The target is a B30.2/SPRY domain-containing protein from Clupeocephala.

Target sequence: RMSDGSQLLYVCELELDTNTVNRLLKLSDNNRKVTYVKEELQSYPDHPDRFKNYPQLLCRTGLTGRCYWEVEWRGDISVSVSYRGIRRRGDSDECLFGFNDQSWRLSCSDRGYSVWHNDVRTKISSSSSSSVSNRVAVYVDYPAGSLSFYRVSSDTLIHLHTFNTTFTEPLYPGFTIRLPVSLCHLSV

Starting binder sequence: MTEEKRRLIEEYKKELVKVMKEFADVAEKLDPEAAEKFRREREKAEKQPVSKLIRLVERISNGFAPLELYPYLERMLEIADKIADLM

This is the structural model for those sequences.
Amino acid sequence: RMSDGSQLLYVCELELDTNTVNRLLKLSDNNRKVTYVKEELQSYPDHPDRFKNYPQLLCRTGLTGRCYWEVEWRGDISVSVSYRGIRRRGDSDECLFGFNDQSWRLSCSDRGYSVWHNDVRTKISSSSSSSVSNRVAVYVDYPAGSLSFYRVSSDTLIHLHTFNTTFTEPLYPGFTIRLPVSLCHLSV
Amino acid sequence: MTEEKRRLIEEYKKELVKVMKEFADVAEKLDPEAAEKFRREREKAEKQPVSKLIRLVERISNGFAPLELYPYLERMLEIADKIADLM
Repeated sequence: RMSDGSQLLYVCELELDTNTVNRLLKLSDNNRKVTYVKEELQSYPDHPDRFKNYPQLLCRTGLTGRCYWEVEWRGDISVSVSYRGIRRRGDSDECLFGFNDQSWRLSCSDRGYSVWHNDVRTKISSSSSSSVSNRVAVYVDYPAGSLSFYRVSSDTLIHLHTFNTTFTEPLYPGFTIRLPVSLCHLSV
Repeated sequence: MTEEKRRLIEEYKKELVKVMKEFADVAEKLDPEAAEKFRREREKAEKQPVSKLIRLVERISNGFAPLELYPYLERMLEIADKIADLM
């Protein structure tokens, strides 16, 4: 039995917002997979919602309830939630998930996990070679003001971090895909 | 914080600054204006708590970078993680 499995009652199907996708990011697999492709700049049309400087994107639907989703990942990526108004242009902290008060971020790599909010980093302890897995999960309980991150290993949720705060705007799932050969894949 | 941890952080900070300078030297050959901006930001952050250097490394690693810079970015991120473990 999965410990603390009540989150699975709230599985959400996310849809990427193609108007937000940075041109360094390629979408594939019916817009469920995001890959960093340096040599293949994408020809997405200009859009005011498009991230211009950072390899980021948002999902289409803002969350105001309970929502759980999983992301399969490789390389160096982040899974985030953000208010819609996060800035899209510039190379400043106001545009980068986790580096401002508009967004919360889980960074994932073979070095382990860190979380970011409001430019504050908390590194998550790692303890063994199995402490990094290729799948993470996010659980938002918007009314309760909680945002929790997990890694998924052999169908077990392993808690990484919980933010507790008061959310004042709908939360949009988002991704940052850092460095080439990195990818994220939305899963159920 | 123990004296041993404080000493190790200072040693890692010196190594981080060294790699950041090497990064900027390579970056100058590719984009001199960006390299100079980075040097100014590094010099400013060096005079502040080490968390500011870590923040700078993390921010630039999320931006676009030519392939030649990736080994330096990876090394800077590695050192930043070691410092964060001590804090």

None of these binders has been made or tested; all structures and binding outcomes are computed predictions.

Problem: If K37F and N62Q were made in the starting binder, would binding suffer?

Solution: Yes, predicted binding suffers. In binder helix 2, Phe37 gives up the salt bridge from Lys37 to target Asp91 and finds no lasting partner. In helix 3, Gln62 still rests against target Tyr54 and Leu96, but the longer amide loses Asn62's hydrogen bond to Arg105. Either loss could matter. The starting binder remains the parent sequence, on which the next design is built.

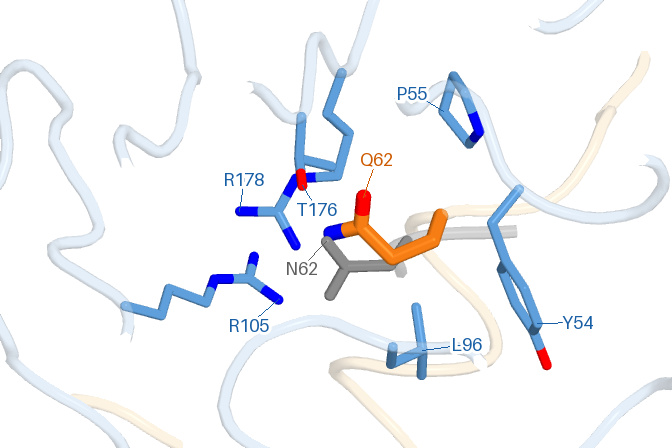
N62Q near target Tyr54, Leu96 and Arg105, with the old side chain gray, the new one orange and target residues blue. The close-ups each come from a single predicted structure, whose polar contacts are dashed; only those that persist from model to model count as bonds in the text.

Problem: Are G63L and A84W worth making?

Solution: Probably, yes; a gain in binding is predicted. Binder Gly63, in a loop, only grazes target Tyr54, whereas leucine lies against Tyr54 and Asp91. In binder helix 4, Trp84 turns alanine's marginal contact with target Arg121 into real packing. The larger side chains plausibly bury more surface, though their shares cannot be separated. Both join the parent sequence.

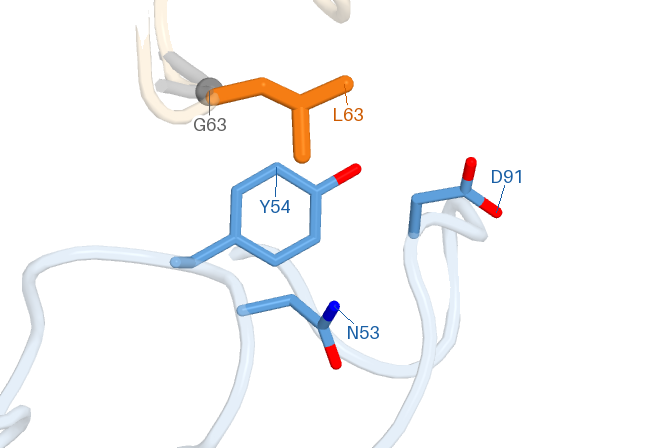
G63L beside target Asn53, Tyr54 and Asp91.

Problem: Does the design with E58K and D81I represent an improvement?

Solution: No, it is a large predicted regression. In binder helix 3, Glu58 forms salt bridges with target Arg121 and Arg178. Lysine keeps the packing against target Phe99 and Trp116 but pairs with Asp119 instead. In helix 4, Ile81 leans on target Arg121 without Asp81's bridges to Arg111 and Arg121, and the binder shifts on the target. Removing two acids and adding a base probably suits this arginine-rich patch poorly. The parent sequence stays.

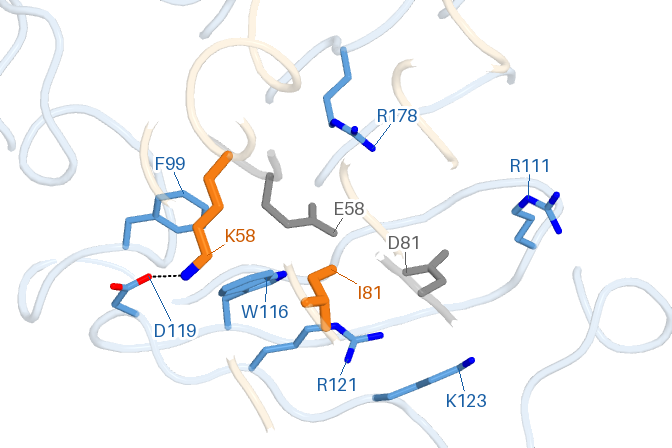
E58K and D81I among target Phe99, Arg111, Trp116, Asp119, Arg121 and Arg178.

Problem: Do R55H and D81I together tend to improve binding or spoil it?

Solution: They seem to do neither in the prediction. In binder helix 3, His55 replaces arginine's salt bridges to target Asp93 and Asp119 with hydrogen bonds and adds contact with Phe99. Binder Ile81 trades two salt bridges for packing against target Arg111. Since D81I is tolerated here, E58K is the likelier source of the previous design's trouble. Neither mutation is kept.

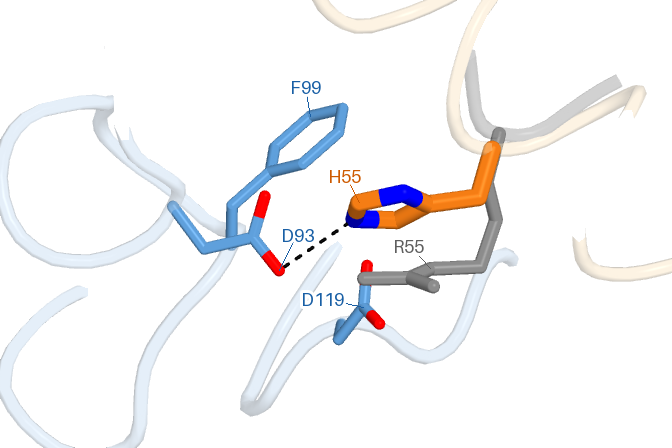
R55H with target Asp93, Phe99 and Asp119.

Problem: Would L67E and A80S make the binder better?

Solution: Probably, yes, and by a wide predicted margin. Both sit in binder helix 4, and their own contacts do not explain the gain: Glu67 only brushes target Lys38, against which leucine packs, and position 80 has no stable target contact before or after. Elsewhere, binder Glu58 exchanges its bridge to target Arg121 for one to Arg105 and a hydrogen bond to Ser107. Binder Leu77 gains contact with target Arg111, while binder Tyr70 and Asp85 lose polar contacts. The benefit may therefore be indirect. Both mutations enter the parent sequence.

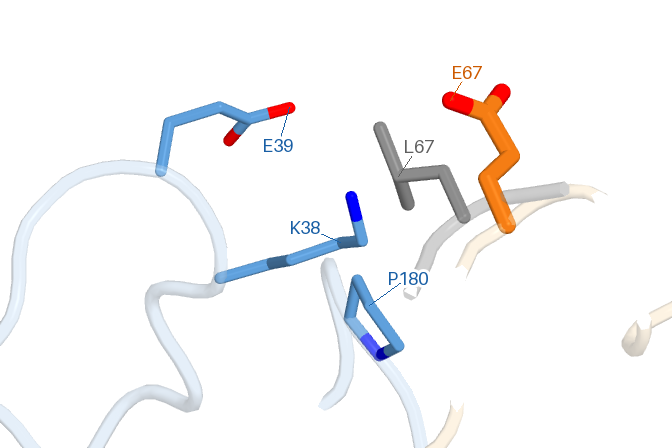
L67E near target Lys38, Glu39 and Pro180.

Problem: Is there any binding benefit from R55D and Y70Q?

Solution: None; the pair is a severe predicted liability. Binder Asp55 loses the salt bridges to target Asp93 and Asp119 and scarcely reaches Trp116. In binder helix 4, Gln70 sits against target Pro180 as tyrosine does. An acid near two target acids may be repelled, although losing the aromatic ring could also cost something. The parent sequence is unchanged.

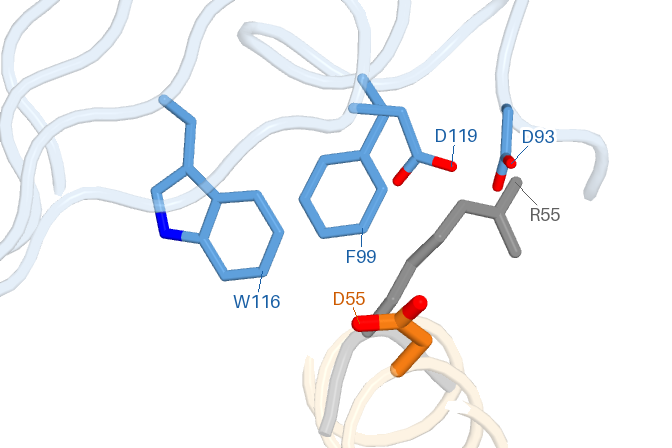
R55D with target Asp93, Phe99, Trp116 and Asp119.

Problem: If R55A alone were made, would binding suffer?

Solution: No, predicted binding actually improves. Binder Ala55 also gives up both salt bridges, but it settles against target Trp116, and binder Lys52 takes over the pairing with target Asp119. A small, neutral side chain apparently fits well here when a neighbor can supply the charge. R55A is carried forward.

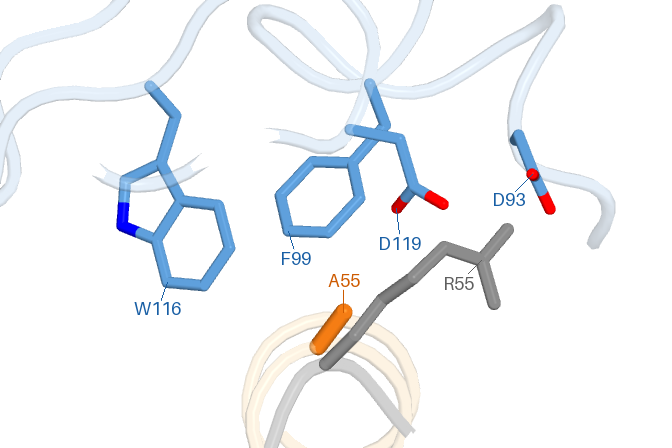
R55A with target Asp93, Phe99, Trp116 and Asp119.

Problem: Is it worth introducing K37N and E58V?

Solution: Not for binding; little change is expected. Binder Asn37 drops the bridge to target Asp91. Binder Val58 stays against target Phe99 and Trp116 but loses the polar links to Arg105, Ser107 and Arg178. A new bridge from binder Glu74 to target Arg178 may compensate, and packing may be much of what position 58 provides. The parent sequence stands.

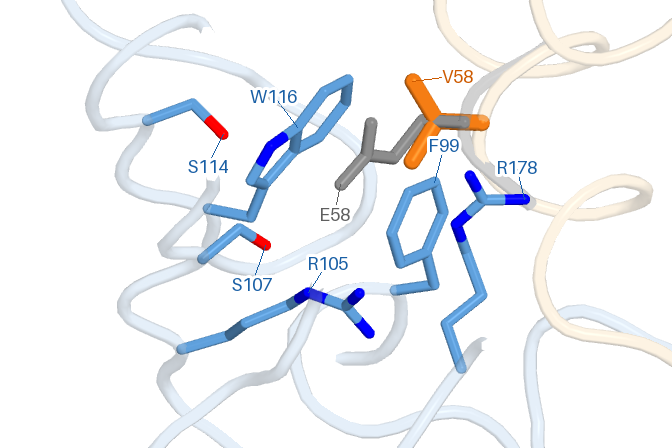
E58V amid target Phe99, Arg105, Ser107, Trp116 and Arg178.

Problem: Does the design with R59W and L63K improve on the parent sequence?

Solution: No, predicted binding falls steeply. In the parent sequence, Arg59 of helix 3 lies across target Asp93, Leu96 and Phe99, and Leu63 covers target Tyr54 and Asp91. The mutant cannot be placed reliably on the target, so its contacts are unknown. A bulky ring at 59 or a charge at 63 could disrupt that packing. Both are discarded.

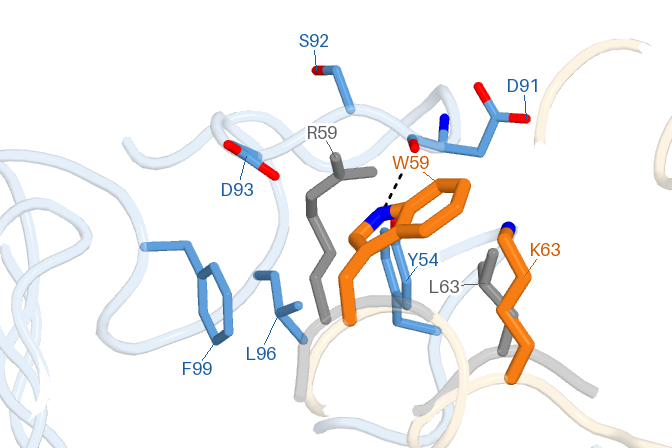
R59W and L63K with target Tyr54, Asp91, Asp93, Leu96 and Phe99.

Problem: Does combining I54K with L63Y tend to help binding or spoil it?

Solution: It is predicted to spoil it badly. Ile54, in binder helix 3, only skims target Trp116 and Arg121; lysine presses against Arg121, bringing two positive charges together. Binder Tyr63 retains leucine's partners and adds target Asn53, but elsewhere binder Trp84 loses its packing with target Thr122 and its backbone hydrogen bond to Lys123. Repulsion at 54 is a plausible cause, though the tyrosine may contribute. Neither mutation is adopted.

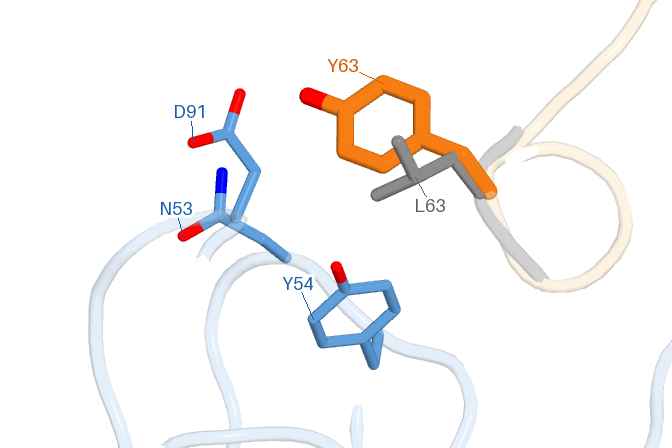
L63Y beside target Asn53, Tyr54 and Asp91.

Problem: Would I54R and E58R make a better binder?

Solution: Probably not; it looks far worse in the prediction, and no dependable binding arrangement emerges. Binder Ile54 lies near target Arg121, and binder Glu58 pairs with target Arg105 and Arg178, so both new arginines would probably face like charges. This agrees with the designs carrying lysine at either position. The parent sequence is retained.

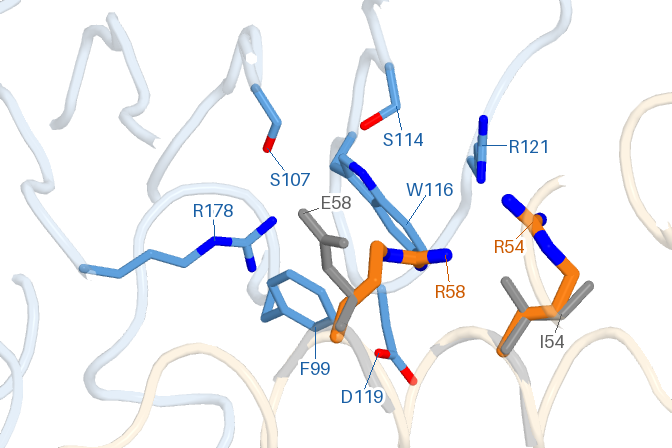
E58R and I54R laid onto the parent sequence's pose, near target Phe99, Trp116, Arg121 and Arg178.

Problem: Do E58L and R59N bring any binding benefit?

Solution: None; a large loss is predicted, and the binder's placement is too uncertain to assign new contacts. Leucine cannot make Glu58's salt bridges, and asparagine may be too short to span target Asp93, Leu96 and Phe99 as binder Arg59 does. Because valine is tolerated at 58, suspicion leans toward R59N, although leucine's different shape could matter. The parent sequence stays.

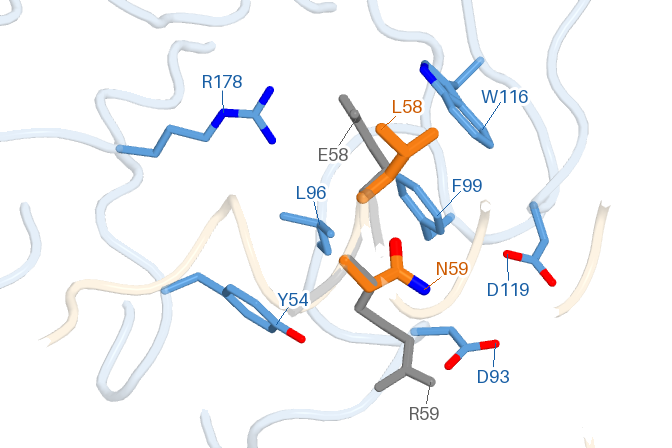
E58L and R59N laid onto the parent sequence's pose, near target Asp93, Leu96, Phe99, Trp116 and Arg178.

Problem: If S61D and W84T were made, would binding suffer?

Solution: Yes, predicted binding suffers greatly. In binder helix 3, Asp61 replaces serine's hydrogen bond to target Arg178 with packing and a salt bridge. Binder Thr84 hydrogen-bonds to target Arg121 and still touches Lys123, but lacks tryptophan's packing across Arg121 and Thr122 and its backbone bond to Lys123. Binder Asn62 and Phe64 also lose contacts with target Arg105 and Leu24, respectively. The new salt bridge apparently cannot offset these losses, and neither mutation is kept.

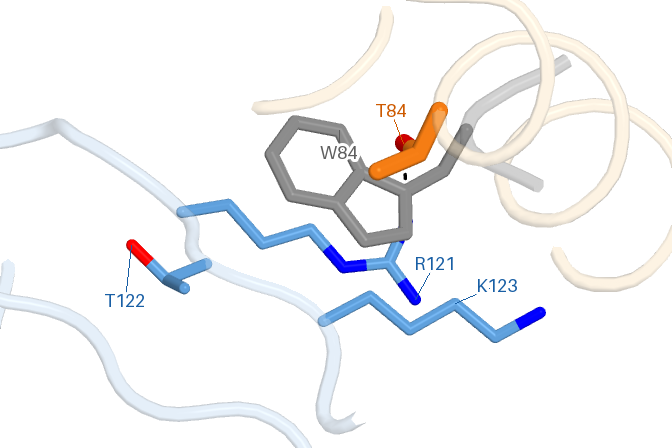
W84T beside target Arg121, Thr122 and Lys123.

Problem: Are E58Q and F64Y worthwhile?

Solution: Not for binding, which is expected to hold about steady. Binder Gln58, like valine, stays against target Phe99 and Trp116 while losing glutamate's polar links. In the binder loop, Tyr64 meets target Leu24 as phenylalanine does. Preserved packing may explain the tolerance. The parent sequence is unchanged.

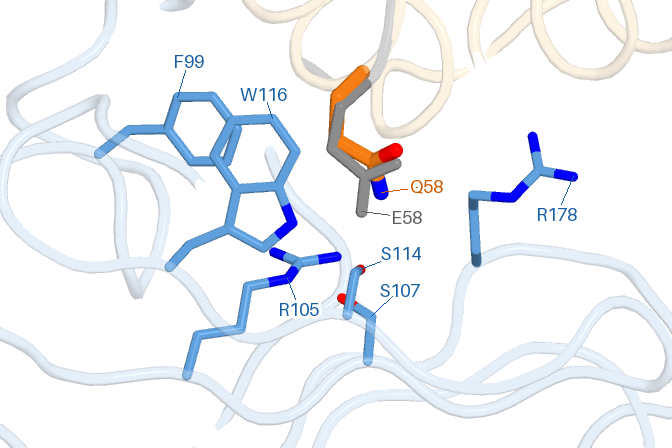
E58Q amid target Phe99, Arg105, Ser107, Trp116 and Arg178.

Problem: Is the design with A55Y and E67W an improvement?

Solution: No, it is a major predicted regression. Binder Tyr55 exchanges alanine's contact with target Trp116 for a hydrogen bond to Asp93 and packing against Phe99 and Asp119. Binder Trp67 touches target Lys38 and Pro180 but forfeits the Lys38 salt bridge that Glu67 makes in the current parent sequence. Binder Lys52 also loses target Asp119, and binder Glu58 loses target Arg105 and Ser107 while gaining Arg121. The large rings may unsettle the surrounding polar network. Neither is kept.

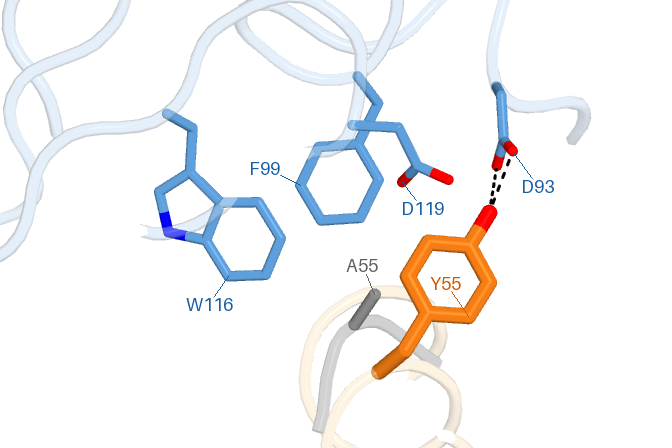
A55Y with target Asp93, Phe99, Trp116 and Asp119.

The best design overall carries R55A, G63L, L67E, A80S and A84W. It is predicted to bind far better than the starting binder, with a confidently modelled interface.

Final binder sequence: MTEEKRRLIEEYKKELVKVMKEFADVAEKLDPEAAEKFRREREKAEKQPVSKLIALVERISNLFAPEELYPYLERMLEISDKIWDLM

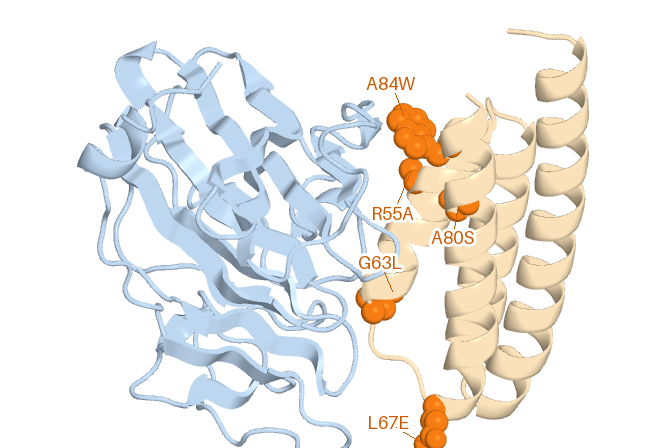
The whole final complex, with the target pale blue, the binder pale orange and side chains that differ from the start as orange spheres.

Against this target, the predictions favor close packing from binder helix 3 and the following loop: Ala55 on target Trp116, Arg59 across Asp93, Leu96 and Phe99, Leu63 on Tyr54 and Asp91, and an aromatic ring at 64 on Leu24. Binder position 58 sits against target Phe99 and Trp116; glutamate adds salt bridges there, though designs with valine or glutamine fare similarly. Binder Ser61 and Asn62 supply hydrogen bonds to target Arg178 and Arg105. In helix 4, the favored choices are Glu67 near target Lys38, together with Ser80, and a broad tryptophan at 84 over target Arg121 to Lys123. The salt bridges from binder positions 37 and 81 appear less essential.

The predictions argue against positive charge at binder positions 54 and 58, an acid or a large aromatic at 55, replacing Arg59 or Leu63, and shrinking Trp84. Each of these cautions is inferred from paired mutations, so the partner mutation may share the blame.